Fitting a nanobody to DndE

The binding site on the bacterial DNA sulfur modification protein DndE poses a problem of shape and solvation. Its helices and loops mix aliphatic and aromatic side chains with polar groups, and a binder must make up for the contact with water that any buried polar group loses. All structures and binding effects described here are computed, and none is measured.

The target sequence is: MQLNKIKLTTDSSERLKQLKAKTGLTPNILCRIGFCLSLKDNIVPDPEKYPEEDREFNRYTLLGEWDSLYVALLRQRLAADGVTDHPEEAYFRAHLNRGVYTLSRLVRSVADLANLTIY

The starting nanobody (VHH) is: QVQLVESGGGLVQPGGSLRLSCVASGFTFNFDITNWFRQAPGKEREFVAGVLWTGGRTYYADSVKGRFTVSRDDAKNTVYLQMNSLKPEDTGVYYCKRIELPLLRDLWGQGTQVTVSS

Predicted structure:
């Protein structure tokens, strides 16, 4: 994946601010958890719903030591979905944005992290 | 295949201390969210404390803040719950639950009994 910088939607940026206020977790940690939530969703995310708007992340800061694992899982998901209509970078952003949305609906406080898999 | 085993429970007097261990056996990257729950007889299982993967953000139920400390030692694949200033209300079976990322796979231990009684 050749994407070194990642821009999320305005909606995702606002949700990350709210999640940080509620949990004390940094946006990169929240995005890492959110991406995992999006991968569990069997519905293929639509990259056209997630324009590059507001918050920019450095990719290696976002994913840290887990970068190669996240890239491998994205590629496995894309192969399983059989999608070729957008670059893998667009699907990476789609999963990030959808993941942030899902996390914001599940988590009202940091203690709700104990129940992510009940959803 | 990872399994979780809790240990360190027992009978203790009010004001006493115990340290619980949750050991993950099998191969793991320690990329997880690990939580302690407890269940008293006739009550629902309740959240106690949790810790995120390496670099360890910790968080606590209000009822245990200042008395309990969660920590992890990834070299030993172990998460600890240090319980100080124990009260009879802390009595119950303590479970560790590990959510392994990125697939969000749940693992539960079988529990360890903690009894706080004079």
């Amino acid at each position: 994946m050749q994407l070194n910088k990642i821009k999320l939607t305005t909606d995702s940026s606002e949700r990350l601010k709210q999640l940080k206020a509620k949990t004390g977790l940094t946006p990169n940690i929240l995005c890492r958890i959110g991406f995992c939530l999006s991968l569990k969703d069997n519905i293929v995310p639509d990259p056209e719903k997630y324009p590059e708007e507001d918050r920019e992340f450095n990719r290696y800061t976002l994913l840290g030591e887990w970068d190669s694992l996240y890239v491998a899982l994205l590629r496995q998901r894309l192969a399983a979905d059989g999608v070729t209509d957008h670059p893998e970078e667009a699907y990476f952003r789609a999963h990030l944005n959808r993941g942030v949305y899902t996390l914001s609906r599940l988590v009202r406080s940091v203690a709700d992290l104990a129940n992510l898999t009940i959803y | 295949q990872v399994q979780l085993v809790e240990s360190g429970g027992g009978l203790v007097q009010p004001g006493g201390s115990l340290r619980l261990s949750c050991v993950a056996s099998g191969f793991t990257f320690n990329f997880d969210i690990t939580n302690w729950f407890r269940q008293a007889p006739g009550k629902e299982r309740e959240f106690v404390a949790g810790v995120l993967w390496t670099g360890g953000r910790t968080y606590y139920a209000d009822s245990v803040k200042g008395r309990f400390t969660v920590s992890r030692d990834d070299a030993k694949n172990t998460v600890y719950l240090q319980m100080n200033s124990l009260k009879p209300e802390d009595t119950g079976v303590y479970y560790c639950k590990r959510i392994e990322l990125p697939l969000l796979r749940d693992l539960w231990g079988q529990g360890t009994q903690v009894t706080v009684s004079s």

Numbering is sequential along each chain, without an antibody scheme. The binder meets the target through its three variable loops, CDR1 to CDR3, and framework residues Phe37 and Phe47. Each step mutates the current lead, initially the starting design, and every mutation is in the binder.

The first step makes p.Phe29Val and p.Phe31Ile in CDR1. Both rings touch target Trp66, and binder Phe31 also meets target Leu69 and Tyr70. Do these mutations reduce affinity? Yes, they reduce predicted affinity, and the starting design stays. Neither new side chain holds a steady contact. Smaller aliphatic groups probably cannot reach across this aromatic patch, though the two effects cannot be separated.

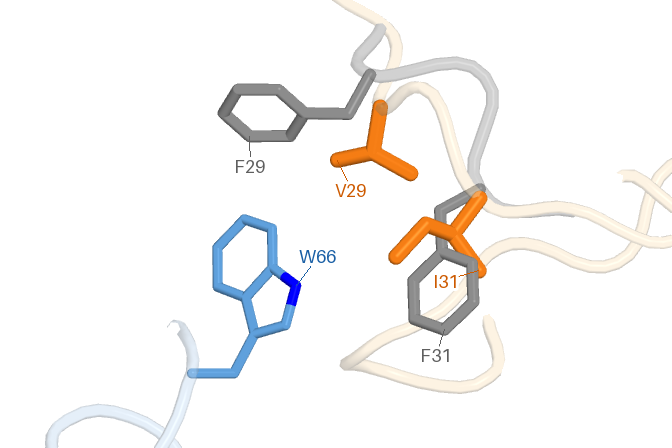
Mutations p.Phe31Ile and p.Phe29Val are shown with target Trp66, the old binder laid onto the new pose, with old side chains grey, new ones orange and target residues blue. Each close-up shows one of several predicted models, with close polar atoms joined by dashes; a bond that most other predictions lack is treated as absent in the text.

In CDR3, Leu104 lies against target Cys36, Leu37 and Lys40. What does p.Leu104Val do to complex formation? Complex formation is predicted to be strongly disfavoured, so leucine stays. Valine keeps target Cys36 and Leu37 and gains Ile33 but loses Lys40, while contacts in the other loops rearrange. Shorter reach may contribute, although the contacts hardly explain so large a loss.

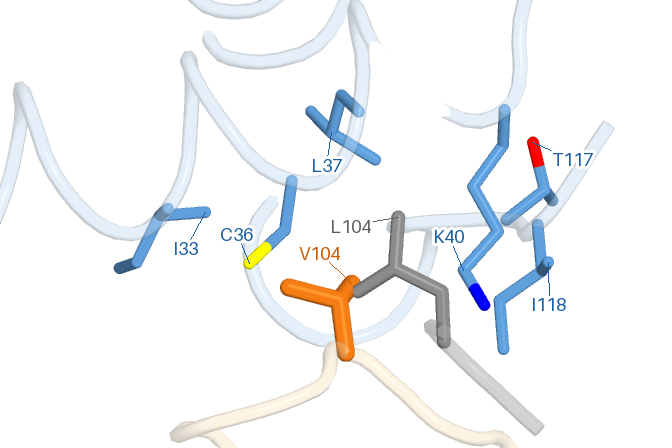
Mutation p.Leu104Val is shown among target Ile33, Cys36, Leu37 and Lys40.

The next step pairs p.Leu52Tyr, at a CDR2 contact with target Leu25, and p.Pro102Ala, at a CDR3 contact with target Leu69 and Leu73. Is binding unchanged? No, predicted binding goes down sharply, and the pair is dropped. The binder can no longer be placed reliably. Tyrosine may crowd its site, or losing proline may loosen the loop.

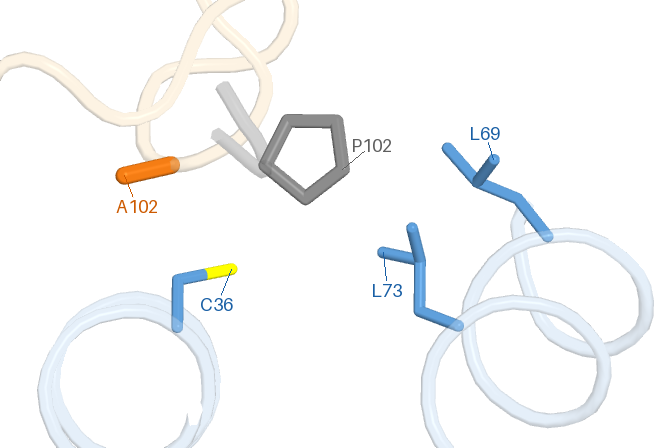
Mutation p.Pro102Ala appears with target Cys36, Leu69 and Leu73.

Binder Arg57 in CDR2 touches target Leu25 and hydrogen-bonds to the target backbone at Gly24, while binder Leu104 meets target Cys36, Leu37 and Lys40. What is the consequence of p.Arg57Asn with p.Leu104Thr? Predicted binding is enhanced, and this variant becomes the current lead. Asparagine keeps target Leu25 without the hydrogen bond, threonine trades target Leu37 for Ile118, and binder Trp53 gains target Arg32. Removing a long, charged side chain may help, but this step alone cannot assign credit.

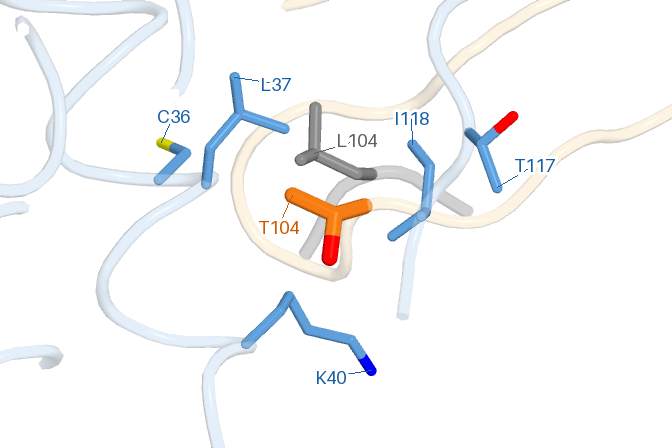
Mutation p.Leu104Thr is drawn beside target Cys36, Leu37, Lys40 and Ile118.

In this lead, binder Phe31 touches target Trp66 and Tyr70, and Leu101 of CDR3 touches target Cys36. Do p.Phe31Gly and p.Leu101Glu reduce affinity? Yes, they greatly reduce modelled affinity, and neither is kept. No dependable arrangement of the complex emerges. Deleting a ring and bringing a carboxylate to a nonpolar contact are both plausible causes.

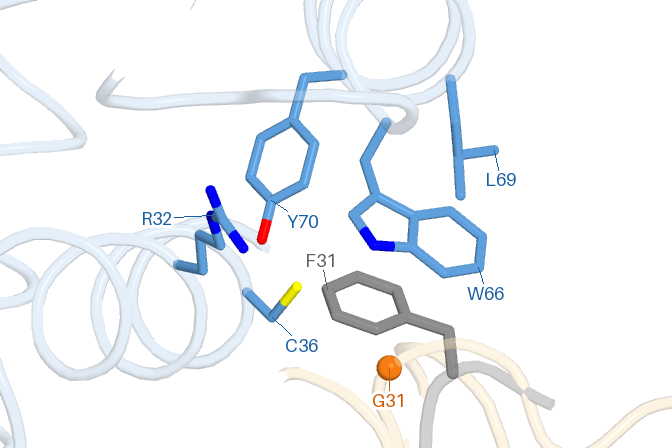
Mutation p.Phe31Gly is shown with target Trp66, Leu69 and Tyr70, the variant laid onto the earlier pose.

The binder's Ile33 in CDR1 meets the target's own Ile33, and Trp53 in CDR2 covers target Ile29, Arg32 and Ile33. How do p.Ile33Asn and p.Trp53Phe affect complex formation? It is predicted to be heavily disfavoured, leaving the lead in place. The binding geometry becomes uncertain. A polar amide and a smaller ring may together cover the target's isoleucines poorly.

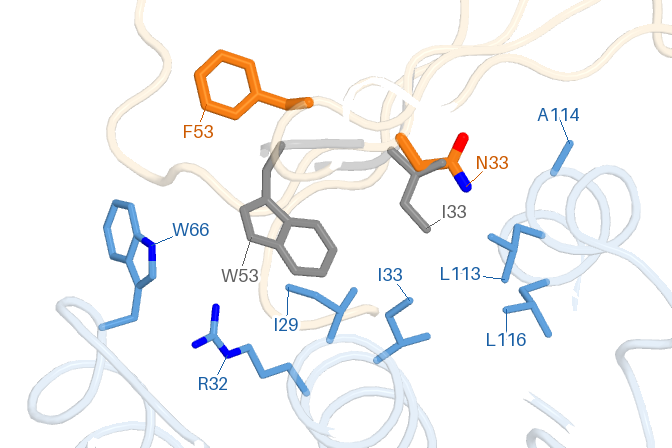
Mutations p.Trp53Phe and p.Ile33Asn appear with target Ile29, Arg32 and Ile33.

Another step makes p.Ile33Trp alone, at the same contact with target Ile33. Does it leave binding unchanged? No, computed binding falls steeply, and isoleucine stays. Tryptophan keeps that contact, adds target Leu116 and hydrogen-bonds to the backbone of target Leu113. However, binder Trp53, Tyr59 and Pro102 lose target Ile29, Ala111 and Leu69, respectively. The bulky ring seems to gain its contacts at the expense of the wider fit.

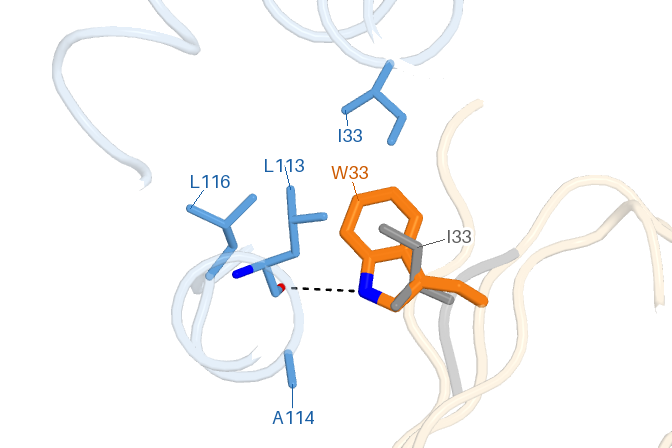
Mutation p.Ile33Trp is shown among target Ile33, Leu113, Ala114 and Leu116.

Binder Leu101 rests against target Cys36. What is the binding consequence of p.Leu101Tyr? Much reduced binding is predicted, and the lead stands. Tyrosine finds no lasting partner. Binder Phe31 and Leu52 gain contacts, but binder Trp53, Tyr59 and Pro102 lose some. The rigid phenol probably fits poorly in the space that leucine fills.

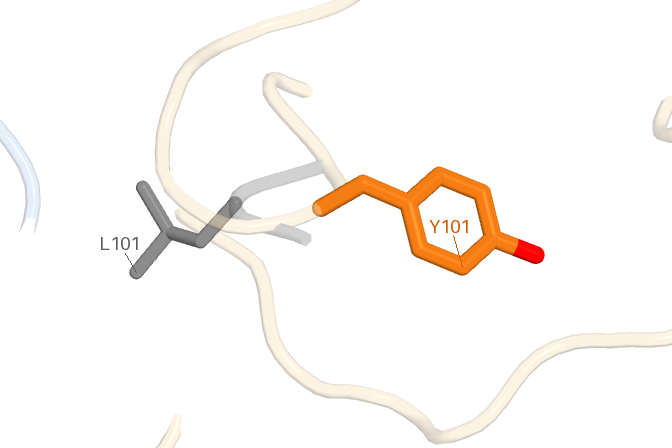
Mutation p.Leu101Tyr is shown with the old binder laid onto the new pose and no target residue near enough to draw.

Binder Pro102 touches target Leu69 in the current lead. Does p.Pro102Glu reduce affinity? Yes, expected affinity drops greatly, so proline remains. Glutamate makes no stable contact, and binder Trp53 and Tyr59 lose target Ile29 and Ala111, respectively. A flexible, charged side chain is probably a poor substitute for a nonpolar ring that restrains the backbone.

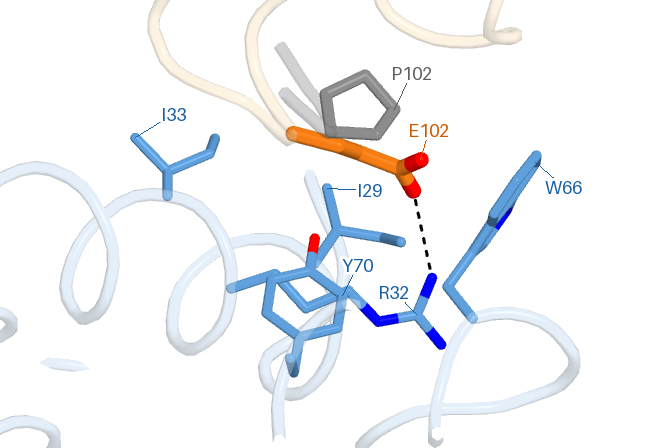
Mutation p.Pro102Glu appears with target Ile29, Arg32, Trp66 and Tyr70, the old binder laid onto the new pose.

Binder Phe31 contacts target Trp66 and Tyr70, and binder Asn57 contacts target Leu25. What happens to complex formation with p.Phe31Arg and p.Asn57Leu? It is predicted to be strongly disfavoured, and both mutations are discarded. There is no trustworthy structure from which to read contacts. Burying a charge in the aromatic patch could be costly, though the new leucine may also contribute.

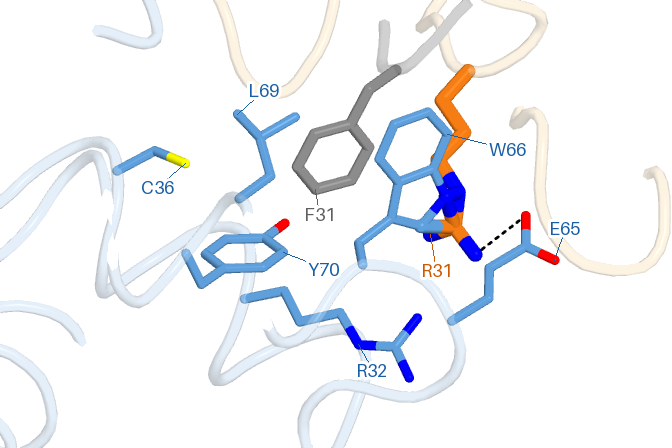
Mutation p.Phe31Arg is drawn with target Arg32, Glu65, Trp66 and Tyr70.

Within CDR1, Phe29 touches target Trp66 and Ile33 touches target Ile33. Do p.Phe29Trp and p.Ile33Thr leave binding unchanged? No, modelled binding goes far down, and the lead is retained. Where the variant sits is unclear. The larger ring may crowd its surroundings, or threonine may offer too little nonpolar surface.

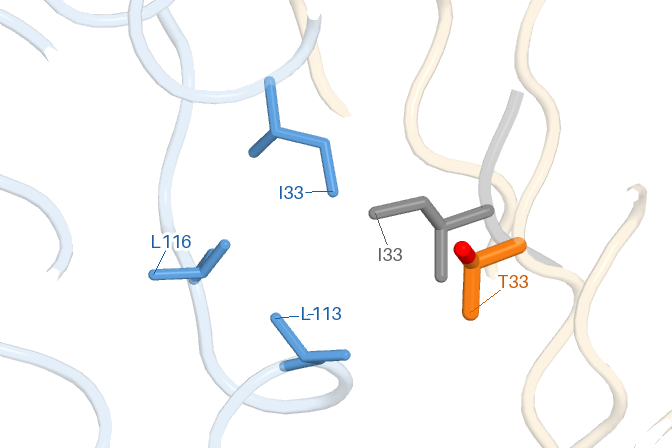
Mutation p.Ile33Thr is shown beside target Ile33, Leu113 and Leu116.

Binder Leu101 and Thr104 share target Cys36, and the threonine also reaches target Lys40 and Ile118. What follows for binding from p.Leu101Phe with p.Thr104Pro? Predicted binding is greatly reduced, and neither is carried forward. Phenylalanine keeps target Cys36, while proline meets target Lys40 and Thr117. Binder Phe31 and Leu52 gain contacts as binder Phe47, Trp53 and Tyr59 lose some. Added bulk or a newly constrained backbone may reshape CDR3.

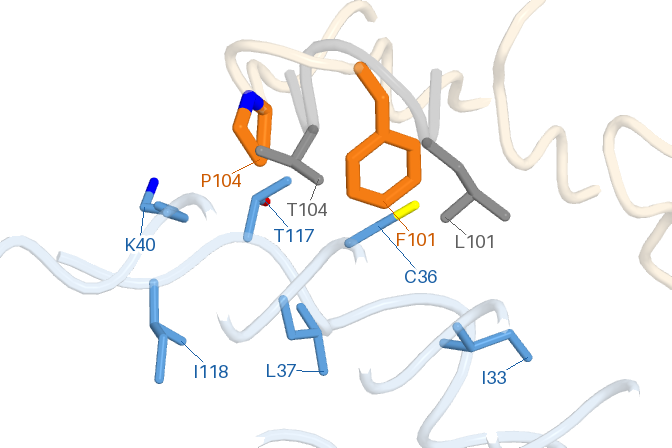
Mutations p.Thr104Pro and p.Leu101Phe appear with target Cys36, Lys40, Thr117 and Ile118.

Asn35 of CDR1 sits against target Ala114. Does p.Asn35Asp reduce affinity? Yes, computed affinity is far lower, so asparagine stays. Aspartate holds no steady contact, the binder shifts, and its Pro102 leaves target Leu69. Because the two side chains are nearly the same size, the likely cost is stripping water from a charge or losing the amide's hydrogen-bond donor.

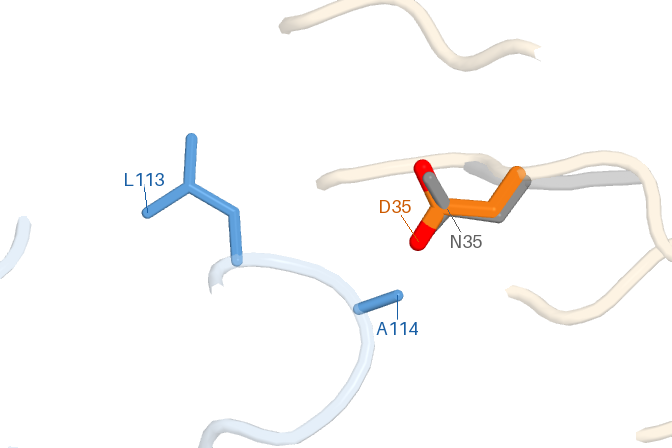
Mutation p.Asn35Asp is drawn beside target Leu113 and Ala114.

Mutation p.Leu101Thr replaces a leucine that touches target Cys36. What is its effect on complex formation? The complex is predicted to be much less favoured, and the lead holds. The variant has no well-defined position on the target. Threonine is probably too short or too polar for this spot, which, alongside the tyrosine result, suggests a narrow preference for leucine's shape and chemistry.

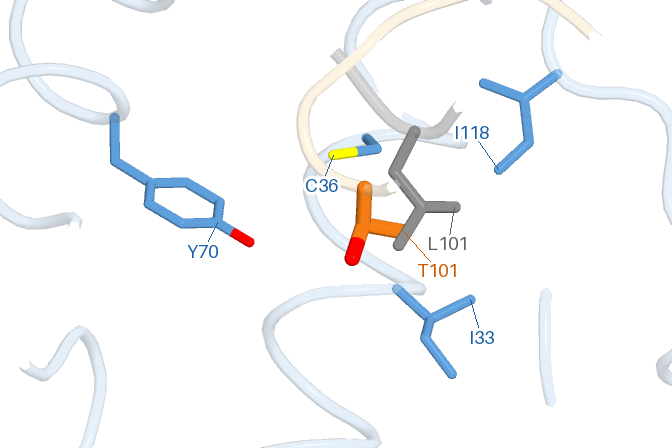
Mutation p.Leu101Thr is shown with target Ile33, Cys36, Tyr70 and Ile118.

Binder Thr104 contacts target Cys36, Lys40 and Ile118. Does p.Thr104Leu, a return to the starting residue, leave binding unchanged? No, predicted binding goes up, and this variant, still carrying Asn57, becomes the current lead. Leucine meets target Cys36, Leu37 and Lys40, and the backbone of binder Leu103 hydrogen-bonds to that lysine. Binder Phe31 and Ile99 gain target Leu69 and Ala114, respectively, while binder Tyr59 loses target Ala111. The longer nonpolar side chain probably seats CDR3 better against the helix.

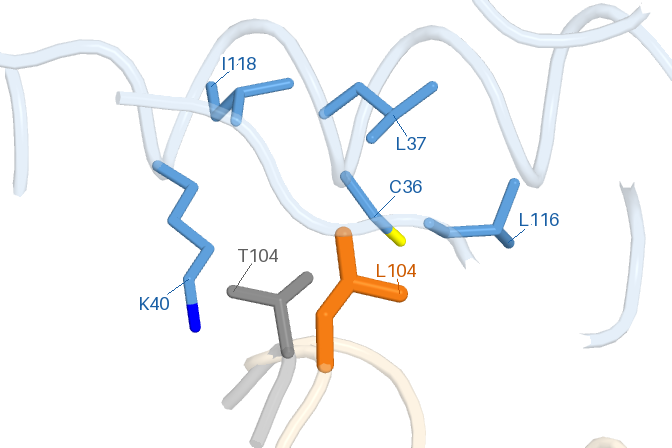
Mutation p.Thr104Leu appears among target Cys36, Leu37, Lys40 and Ile118.

Tyr59 of CDR2 now touches target Val110 and Leu113, and binder Leu104 touches target Cys36, Leu37 and Lys40. What is the binding consequence of p.Tyr59Glu with p.Leu104Trp? Much weaker binding is expected, and the pair is set aside. Glutamate meets target Val110 and Ala111. Tryptophan keeps leucine's partners, adds target Ile33, Leu116 and Thr117, and hydrogen-bonds to the backbone of target Cys36. Yet the contact between the two Ile33 residues disappears, as does the hydrogen bond to target Lys40. Crowding, or charge on a nonpolar surface, may outweigh the added contacts.

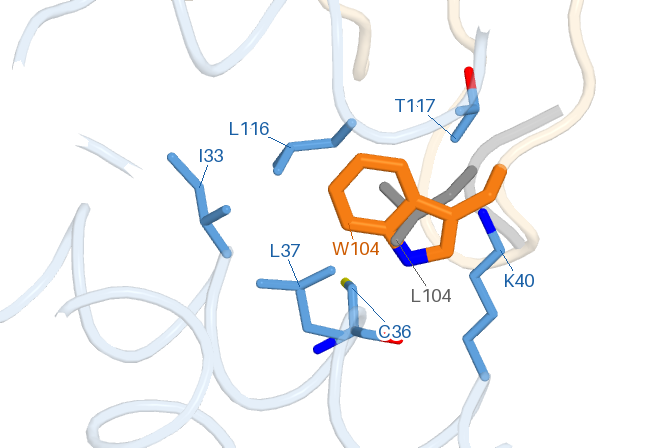
Mutation p.Leu104Trp is drawn with target Ile33, Cys36, Leu37, Lys40, Leu116 and Thr117.

Does p.Leu104Lys, at the same contact with target Cys36, Leu37 and Lys40, reduce affinity? Yes, it greatly reduces predicted affinity, and leucine is kept. The binder adopts a different orientation, with the new lysine against target Trp66 and Leu69. A positive charge is probably unwelcome in a largely nonpolar site beside target Lys40.

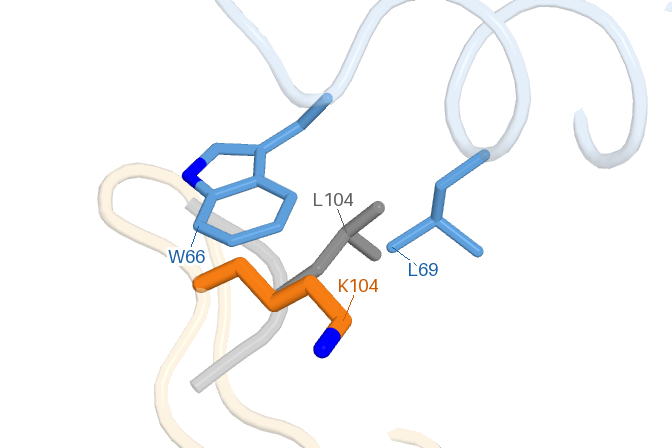
Mutation p.Leu104Lys is shown with target Trp66 and Leu69, the old binder laid onto the new pose.

Binder Pro102 now rests on target Leu73. How does p.Pro102Asp affect complex formation? It is predicted to be strongly disfavoured, so the lead stays. Aspartate only grazes target Leu73, binder Phe47 loses target Ala114, and binder Leu104 gains target Thr117. As with glutamate, added charge and lost rigidity are plausible causes.

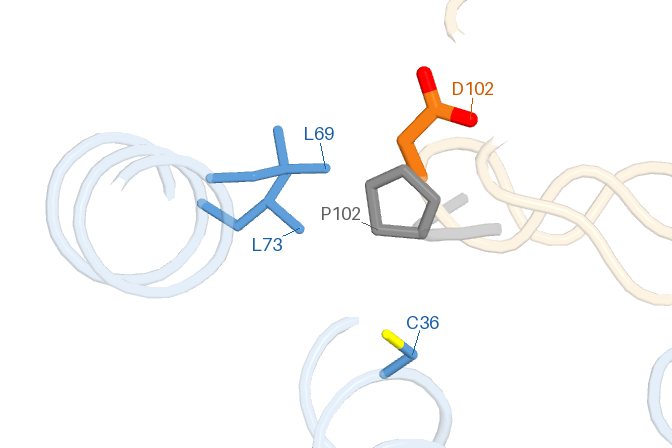
Mutation p.Pro102Asp appears with target Cys36, Leu69 and Leu73.

The best design overall is the lead produced by p.Thr104Leu: QVQLVESGGGLVQPGGSLRLSCVASGFTFNFDITNWFRQAPGKEREFVAGVLWTGGNTYYADSVKGRFTVSRDDAKNTVYLQMNSLKPEDTGVYYCKRIELPLLRDLWGQGTQVTVSS

It differs from the start only by p.Arg57Asn, yet its predicted binding is far better, and its interface is modelled with confidence. This comparison isolates asparagine as the useful half of the earlier double mutation. The contacts do not fully explain the gain, since arginine's hydrogen bond is lost, but a smaller, neutral residue may let the loops settle more closely.

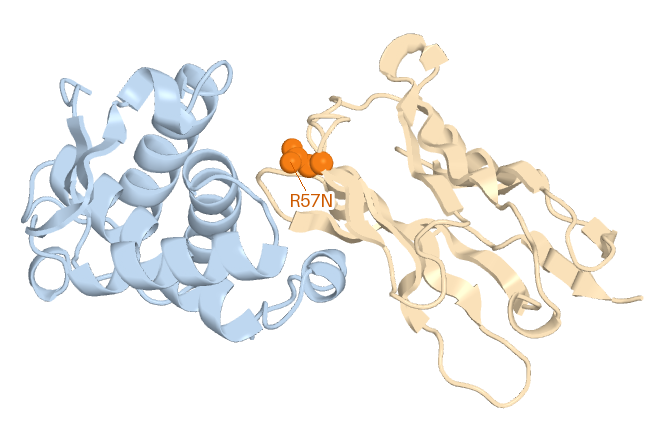
The whole final complex is shown with the target pale blue, the binder pale orange and the side chain that differs from the start as orange spheres.

For this target, the predictions favour a closely fitted, mostly nonpolar surface. In CDR1, they favour aromatic Phe31 on target Trp66, Leu69 and Tyr70, although it is only ever mutated with a partner, and aliphatic Ile33 on target Ile33. Neutral binder Asn35 joins framework Phe37 and Phe47 around target Ala114, whose backbone hydrogen-bonds to binder Lys97. In CDR2, they favour small, neutral Asn57 beside target Leu25 and, on the weaker evidence of paired mutations, aliphatic Leu52 and aromatic Trp53 and Tyr59 in the binder. In CDR3, they favour leucines at 101 and 104 against the target helix bearing Cys36, and rigid Pro102 near target Leu73. They argue against acidic residues at binder positions 35 and 102, lysine or shorter branched residues at 104, threonine at 101, and large rings at 33 or 101, even when a ring adds contacts of its own.